# Nanobody substitutions against 3-hydroxyacyl-ACP dehydratase

The target is 3-hydroxyacyl-ACP dehydratase from Desulfuromonadales.

Target sequence: MSPLRRAIADSARGPVAVHETEQWSQEFAFAPDFLGFSGHFPGYPVVPAVVQVLTAQMLVEAVTGRPLRLTALDNAKFLIQLHPEDVITVRCRQKKVTAAAILYEGTLSVAAGVAASFQLALAEKDAGC

Starting nanobody, numbered sequentially along the chain: QVQLVESGGGLAKPGGSLRLSCVATGTDLRIAISGWYRQAPGKDRELVAEIAAGSMIKYADSVKGRFTISRDDAKNAVYLQMSDLKSEDTAVYYCNINELKGYGGINDREDYWGQGTRVTVSS

Backbone model:
């Protein structure tokens, strides 16, 4: 597991919750020393968009028990900046199964509202690639 | 405490059908990986079929098109419908539940195994 992925995993603040069929959530909070703030921004830490997307992907990986590859990101919106110690609810809902990937709707929410939303296309990593 | 109750094994003729059932308590199969493994005499245990959260399904190549795995969320049960049975399908079949534990994601999982149910396919 990469250092960034480990730092994200260590930022989980509760167990995965199941909501309806094929919808999951988990709470996260990133400490001020979180590795993923590097360069974003001096004196004003903000969770980078790539970390937000990876956190949602990692929730799906946890739930499915499968290492996954992001093959597409669509309709991404980043509406509220996320700062150290913000309590973030990450939600993923399975949308569609295709031959190449499974599509998920992902959101990150804080008390003030939806901070980010996007669609992920995730495919299982092949052991022999 | 996770408990698994397996049923549905027995004797079948070639070309016949059986349905294996595994009912779980103490865990939620909607967030688990559920499946069936089998072990024939003198062979290693092998995956037959598994179903993960979100109905992500895998089959062994030797059973594709003949076996179907499914999950009933209301009964917290996983099923293996076996059709077109062959003598090489003879084995002890084990229900496996791989439960997500803790907060750590893919590596925070624990396996639970059923006692095994014998399937014998012979003319």

All structures and binding outcomes here are computed predictions, and none has been measured.

## E50S/A52K

With the starting nanobody as the reference, what does E50S/A52K in CDR2 do?

Result: The predicted effect is strongly negative, and the reference stays. Binder E50 forms a salt bridge with target R66, while A52 rests against target T64. S50 has no steady contact, and K52 brings a positive charge near R66. The salt bridge from binder K58 to target E124 also disappears. Trading attraction for repulsion probably explains the loss, though the two substitutions are not separated.

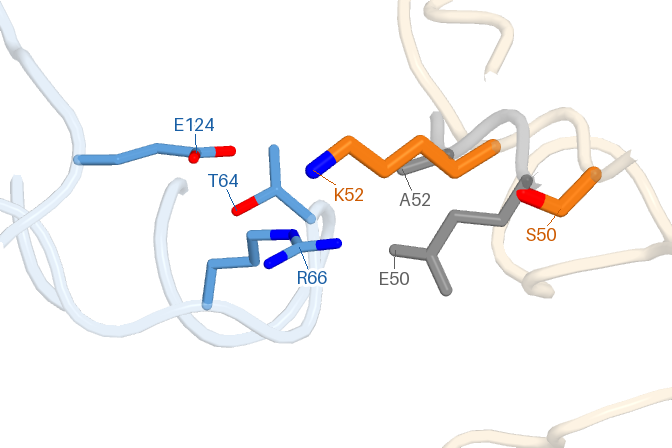
E50S/A52K near target T64, R66 and E124, with old side chains in gray, new ones in orange and target residues in blue. These views use one predicted model apiece and draw its polar contacts as dashes; only those that persist from model to model count as bonds in the text.

## G54A/M56F

How does a candidate with G54A/M56F in CDR2 compare?

Result: The predicted effect is neutral, so neither substitution is kept. The backbone hydrogen bond at binder position 54 switches from target Q94 to E22. F56 retains methionine's contacts with target T64, R66 and I102 and adds L68 and E124. However, binder K58 loses its salt bridge and I106 leaves target G65 and R66, so gains and losses may cancel.

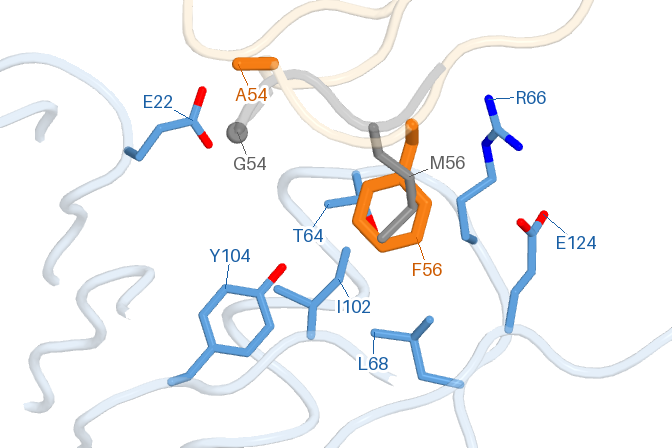
G54A/M56F with target E22, T64, R66, L68, I102, Y104 and E124.

## M56F/L100P

What happens when M56F is paired with L100P in CDR3?

Result: This pairing is also neutral in its predicted effect and is set aside. F56 again reaches target L68 and E124, and again the K58 salt bridge is lost. Binder L100 lies against target V16 and A62, whereas proline only grazes A62. Binder N107 gains target M1, but I33 and R109 each give up a packing contact. The interface seems rearranged without net benefit.

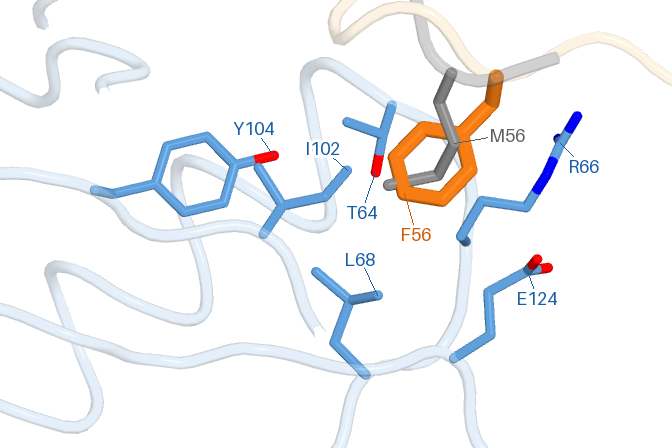
M56F with target T64, R66, L68, I102, Y104 and E124.

## A53M/G54A

What comes of enlarging two neighboring CDR2 residues with A53M/G54A?

Result: The predicted effect is negative, leaving the reference unchanged. M53 touches the same target residues as alanine, W24 and V63, while A54 loses the backbone hydrogen bond to target Q94 without replacing it. In CDR3, binder I106 comes away from target G65, R66 and P67. The added bulk may shift how the nanobody sits, but neither substitution can be blamed alone.

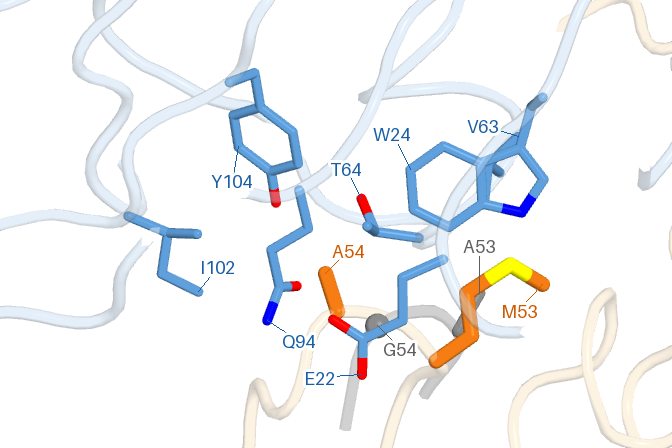
A53M/G54A among target E22, W24, V63, T64, Q94, I102 and Y104.

## G104E

How does G104E in CDR3 affect predicted binding?

Result: Its effect is negative, and glycine is retained. Binder G104 has no stable contact with the target, but glutamate places a negative charge near target D10. The adjacent binder Y103 also loses target R13. Repulsion is a likely cause, perhaps together with reduced loop flexibility. A position that touches nothing can still lie within range of a charge.

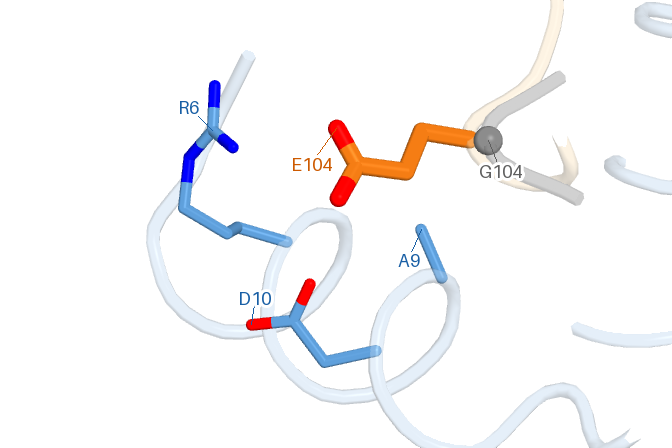
G104E near target R6, A9 and D10.

## R30K

Does it matter which basic residue occupies CDR1 position 30, as tested by R30K?

Result: It does: the predicted effect is negative, so arginine stays. Binder R30 packs against target V18, and lysine makes no lasting contact. Since the charge is unchanged, arginine's longer reach and flat guanidinium group probably make the difference.

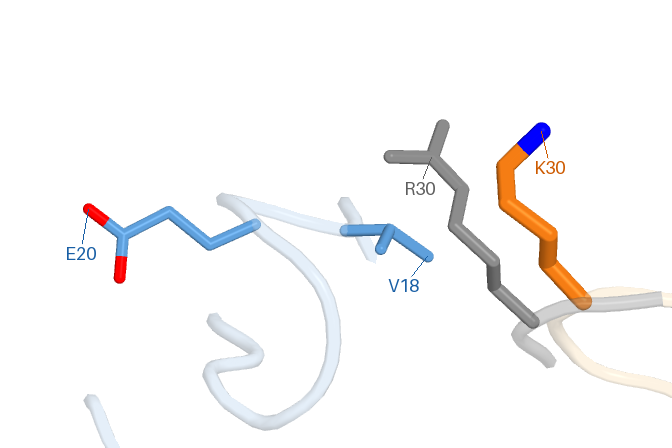
R30K beside target V18 and E20.

## I31F/G54E

What follows from combining I31F in CDR1 with G54E in CDR2?

Result: A strongly negative effect is predicted, and the candidate is dropped. In the reference, binder I31 packs against target V18 and the G54 backbone bonds to target Q94. The candidate cannot be placed reliably on the target, so its contacts are unknown. Either larger side chain could be hard to accommodate.

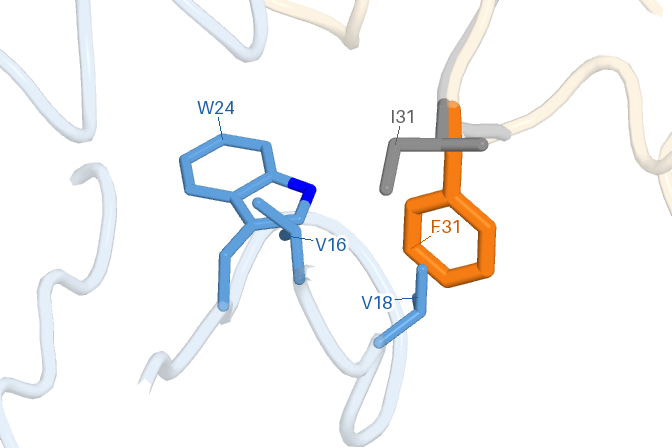
I31F laid onto the reference pose, with target V16, V18 and W24.

## G54Y/R109M

How does the nanobody fare with G54Y in CDR2 and R109M in CDR3?

Result: The predicted effect is strongly negative, and the reference holds. Binder R109 normally hydrogen-bonds to the backbone of target A62 and rests on G65. Methionine cannot donate that bond, and tyrosine needs far more room than G54 does beside target Q94. Both are plausible costs, but no dependable binding pose emerges to distinguish them.

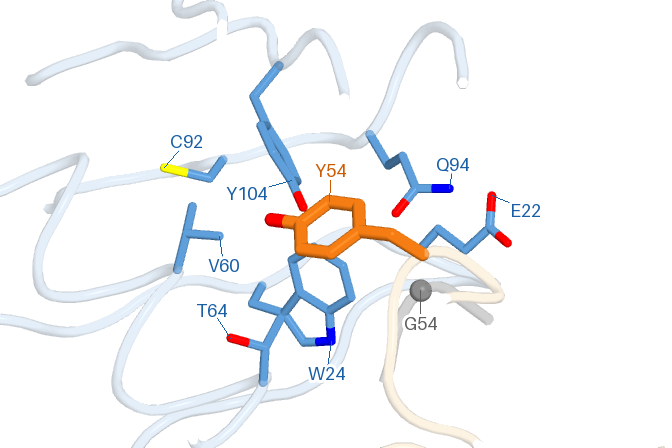
G54Y laid onto the reference pose, with target E22, W24, V60, T64, C92, Q94 and Y104.

## E50R

What does reversing a CDR2 charge with E50R do?

Result: The reversal has a negative predicted effect and is not kept. Binder R50 packs against target R66, but a salt bridge has become a meeting of like charges. Binder M56 also loses target I102, and K58 loses its bridge to target E124. Together with E50S/A52K, this suggests that R66 favors an acidic partner here.

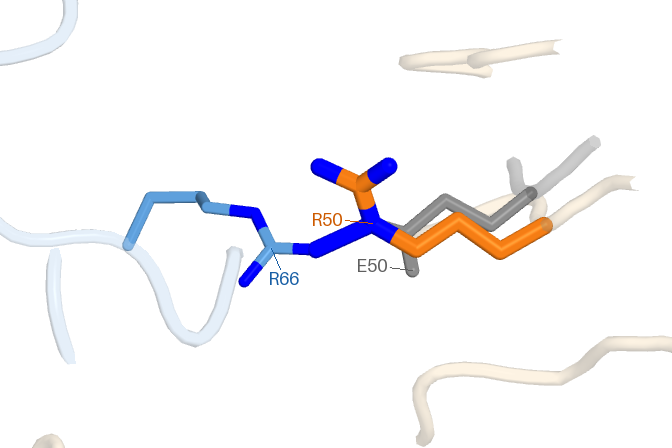
E50R next to target R66.

## I33R/L100P

What is the effect of I33R in CDR1 together with L100P in CDR3?

Result: The predicted effect is positive, and this candidate becomes the reference. Binder I33 packs against target T64 and G65, whereas arginine hydrogen-bonds to the G65 backbone, which can accept a bond regardless of side chain. P100 gives up target V16 and only brushes A62. Elsewhere, the binder R30 backbone bonds to target W24, I106 reaches target E61 and N107 reaches target M1, while R109 leaves target G65.

The neutral outcome of M56F/L100P hints that R33 matters, but neither substitution is tested alone. Both are carried forward.

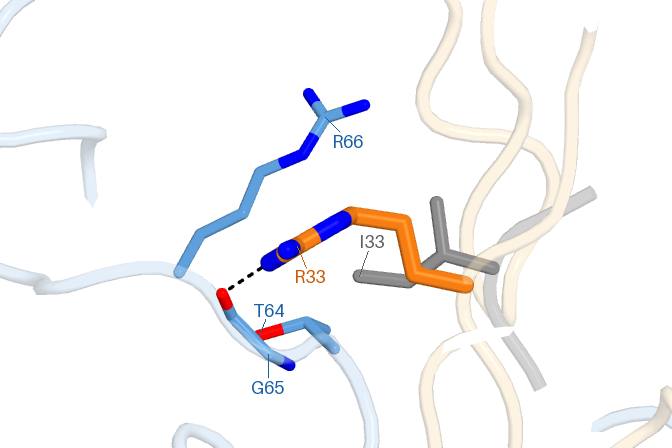
I33R with target T64, G65 and R66.

## G102V

On the I33R/L100P reference, what does G102V in CDR3 do?

Result: The predicted effect is strongly negative, so G102 remains. Valine turns a glancing contact with target P15 into real packing. Yet binder Y103 loses both its own contact with P15 and a backbone hydrogen bond that it makes to target Q26 in the reference. The branched side chain probably displaces its neighbor or restricts a loop shape that glycine allows.

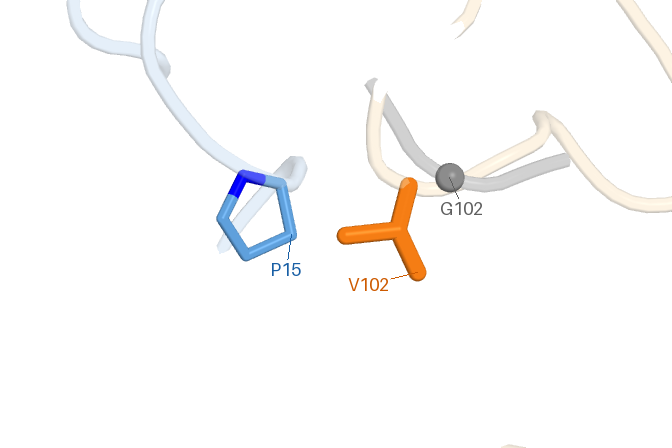
G102V beside target P15.

## A32G

What happens when A32G removes a methyl group from CDR1?

Result: The predicted effect is positive, making A32G/I33R/L100P the new reference. Binder A32 hardly meets target V63, while G32 forms a backbone-to-backbone hydrogen bond with it. V63 lies in a helix just before the G65 loop, where a carbonyl can be left free. Glycine probably lets the binder backbone approach or turn enough to bond, and here the substitution is tested alone.

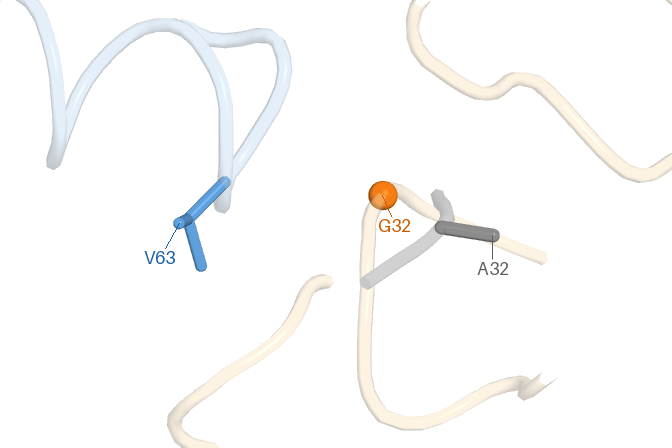
A32G beside target V63.

## G32A/M56F

How does the reference respond to G32A in CDR1 combined with M56F in CDR2?

Result: The predicted effect is negative, and G32 and M56 are retained. Restoring alanine removes the hydrogen bond to target V63, and binder I31 loses target V16. F56 adds target L68 and E124 and keeps a backbone bond to R66, though binder E50 now packs against R66 in its place. Since both earlier M56F candidates are neutral and A32G helps alone, the reversal at position 32 is the likelier cause.

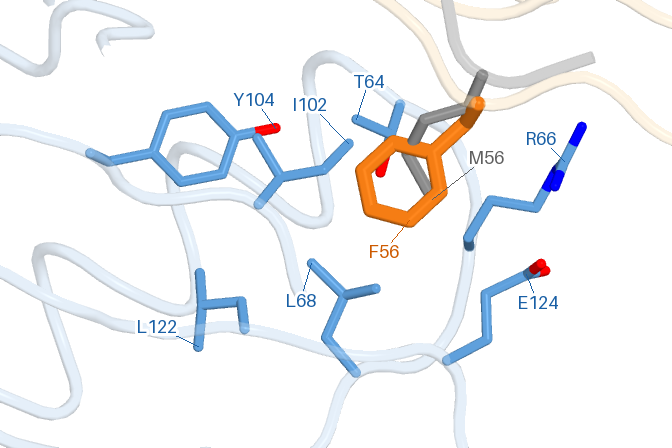
M56F with target T64, R66, L68, I102, Y104, L122 and E124.

## Y103T

What does replacing a CDR3 aromatic ring through Y103T do?

Result: The predicted effect is neutral, and the reference keeps tyrosine. Binder Y103 lies along target A12, R13, G14 and P15. Threonine packs only against G14 but preserves the backbone hydrogen bond to target Q26. That bond and the loop's shape may matter more than the ring's broad coverage.

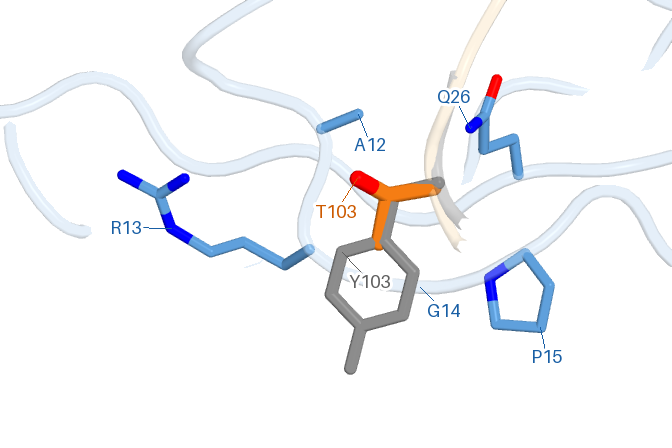
Y103T with target A12, R13, G14, P15 and Q26.

## R30K/R109N

How does a candidate fare with R30K in CDR1 and R109N in CDR3?

Result: The effect is predicted to be strongly negative, so both arginines stay. K30 only skims target V18 and W24, losing the packing and backbone bond of R30. N109 still hydrogen-bonds to the target A62 backbone. Binder I31 gains target V63, while K58 moves away from target R66. R30K is already unfavorable alone, but the contacts do not clearly explain the size of this loss.

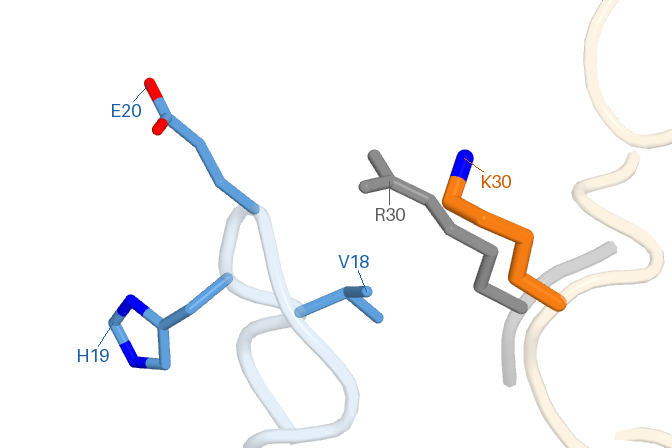
R30K near target V18, H19 and E20.

## N107S/R109G

What follows when N107S/R109G shortens two CDR3 side chains?

Result: The predicted effect is strongly negative, and neither substitution is adopted. Binder N107 packs against target M1 and R109 bonds to the target A62 backbone, but neither replacement holds a contact. Further away, binder R30 and A53 lose their interactions with target W24, and Y103 loses target R13. The pair may help position the whole interface, although their shares are unresolved.

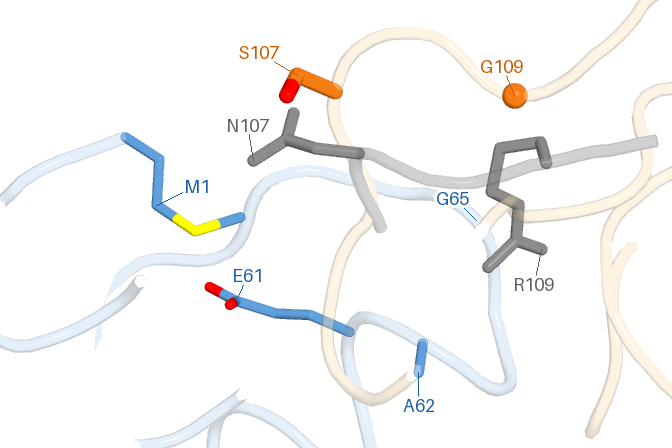
N107S/R109G with target M1, E61, A62 and G65.

## Y103F/I106T

What does Y103F/I106T in CDR3 do?

Result: Its predicted effect is negative, so the reference stands. F103 preserves tyrosine's packing and its backbone bond to target Q26. Binder I106 packs against target E61, G65, R66 and P67, which the smaller, more polar threonine touches only lightly. Because position 103 tolerates even threonine, weaker packing at 106 is the more likely explanation.

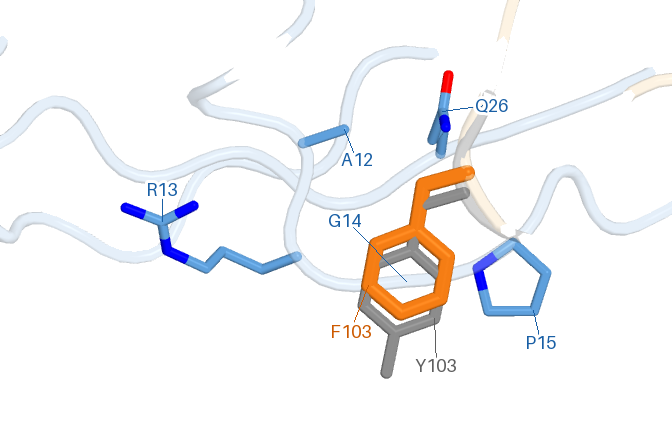
Y103F with target A12, R13, G14, P15 and Q26.

## The resulting design

The best design carries A32G/I33R/L100P. Relative to the starting nanobody, the predicted effect is strongly positive, and the interface is modelled with confidence.

Final sequence: QVQLVESGGGLAKPGGSLRLSCVATGTDLRIGRSGWYRQAPGKDRELVAEIAAGSMIKYADSVKGRFTISRDDAKNAVYLQMSDLKSEDTAVYYCNINEPKGYGGINDREDYWGQGTRVTVSS

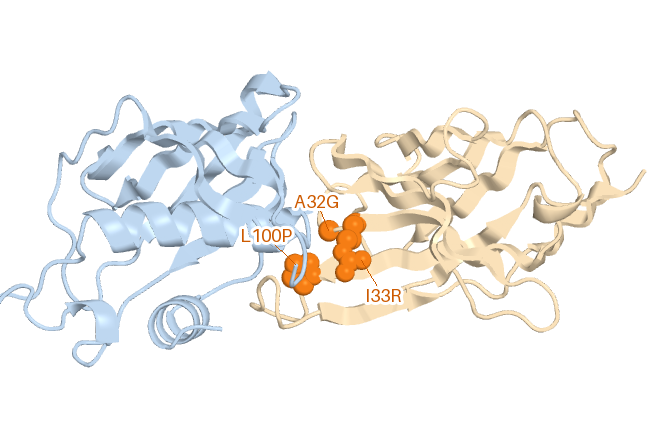
The whole final complex, with the target in pale blue, the binder in pale orange and side chains that differ from the start as orange spheres.

## What this target wants from a binder

The predictions favor hydrogen bonds to the target backbone from A62 to G65. Binder G32 bonds to V63, R33 to G65 and R109 to A62. Glycine at 32 has direct support, while R33 is supported only together with P100. Every candidate replacing R109 fares far worse, though each carries another substitution.

Around these bonds, the favored binder has acidic E50 facing target R66, with K58 bridging to target E124. Packing comes from binder R30 and I31 on target V18, small A52 and A53 on target T64, W24 and V63, M56 on target T64, R66 and I102, and hydrophobic I106 along target E61 and G65 to P67. Binder position 103 tolerates a smaller side chain, with its backbone still bonded to target Q26.

The predictions argue against added positive charge at binder positions 50 and 52, glutamate at 104, lysine at 30, valine at 102 and, less certainly, bulk at 54. Extra contacts alone, as with F56, bring no evident gain. They favor keeping glycine where the backbone comes close to the target and judging each larger side chain by what its neighbors lose.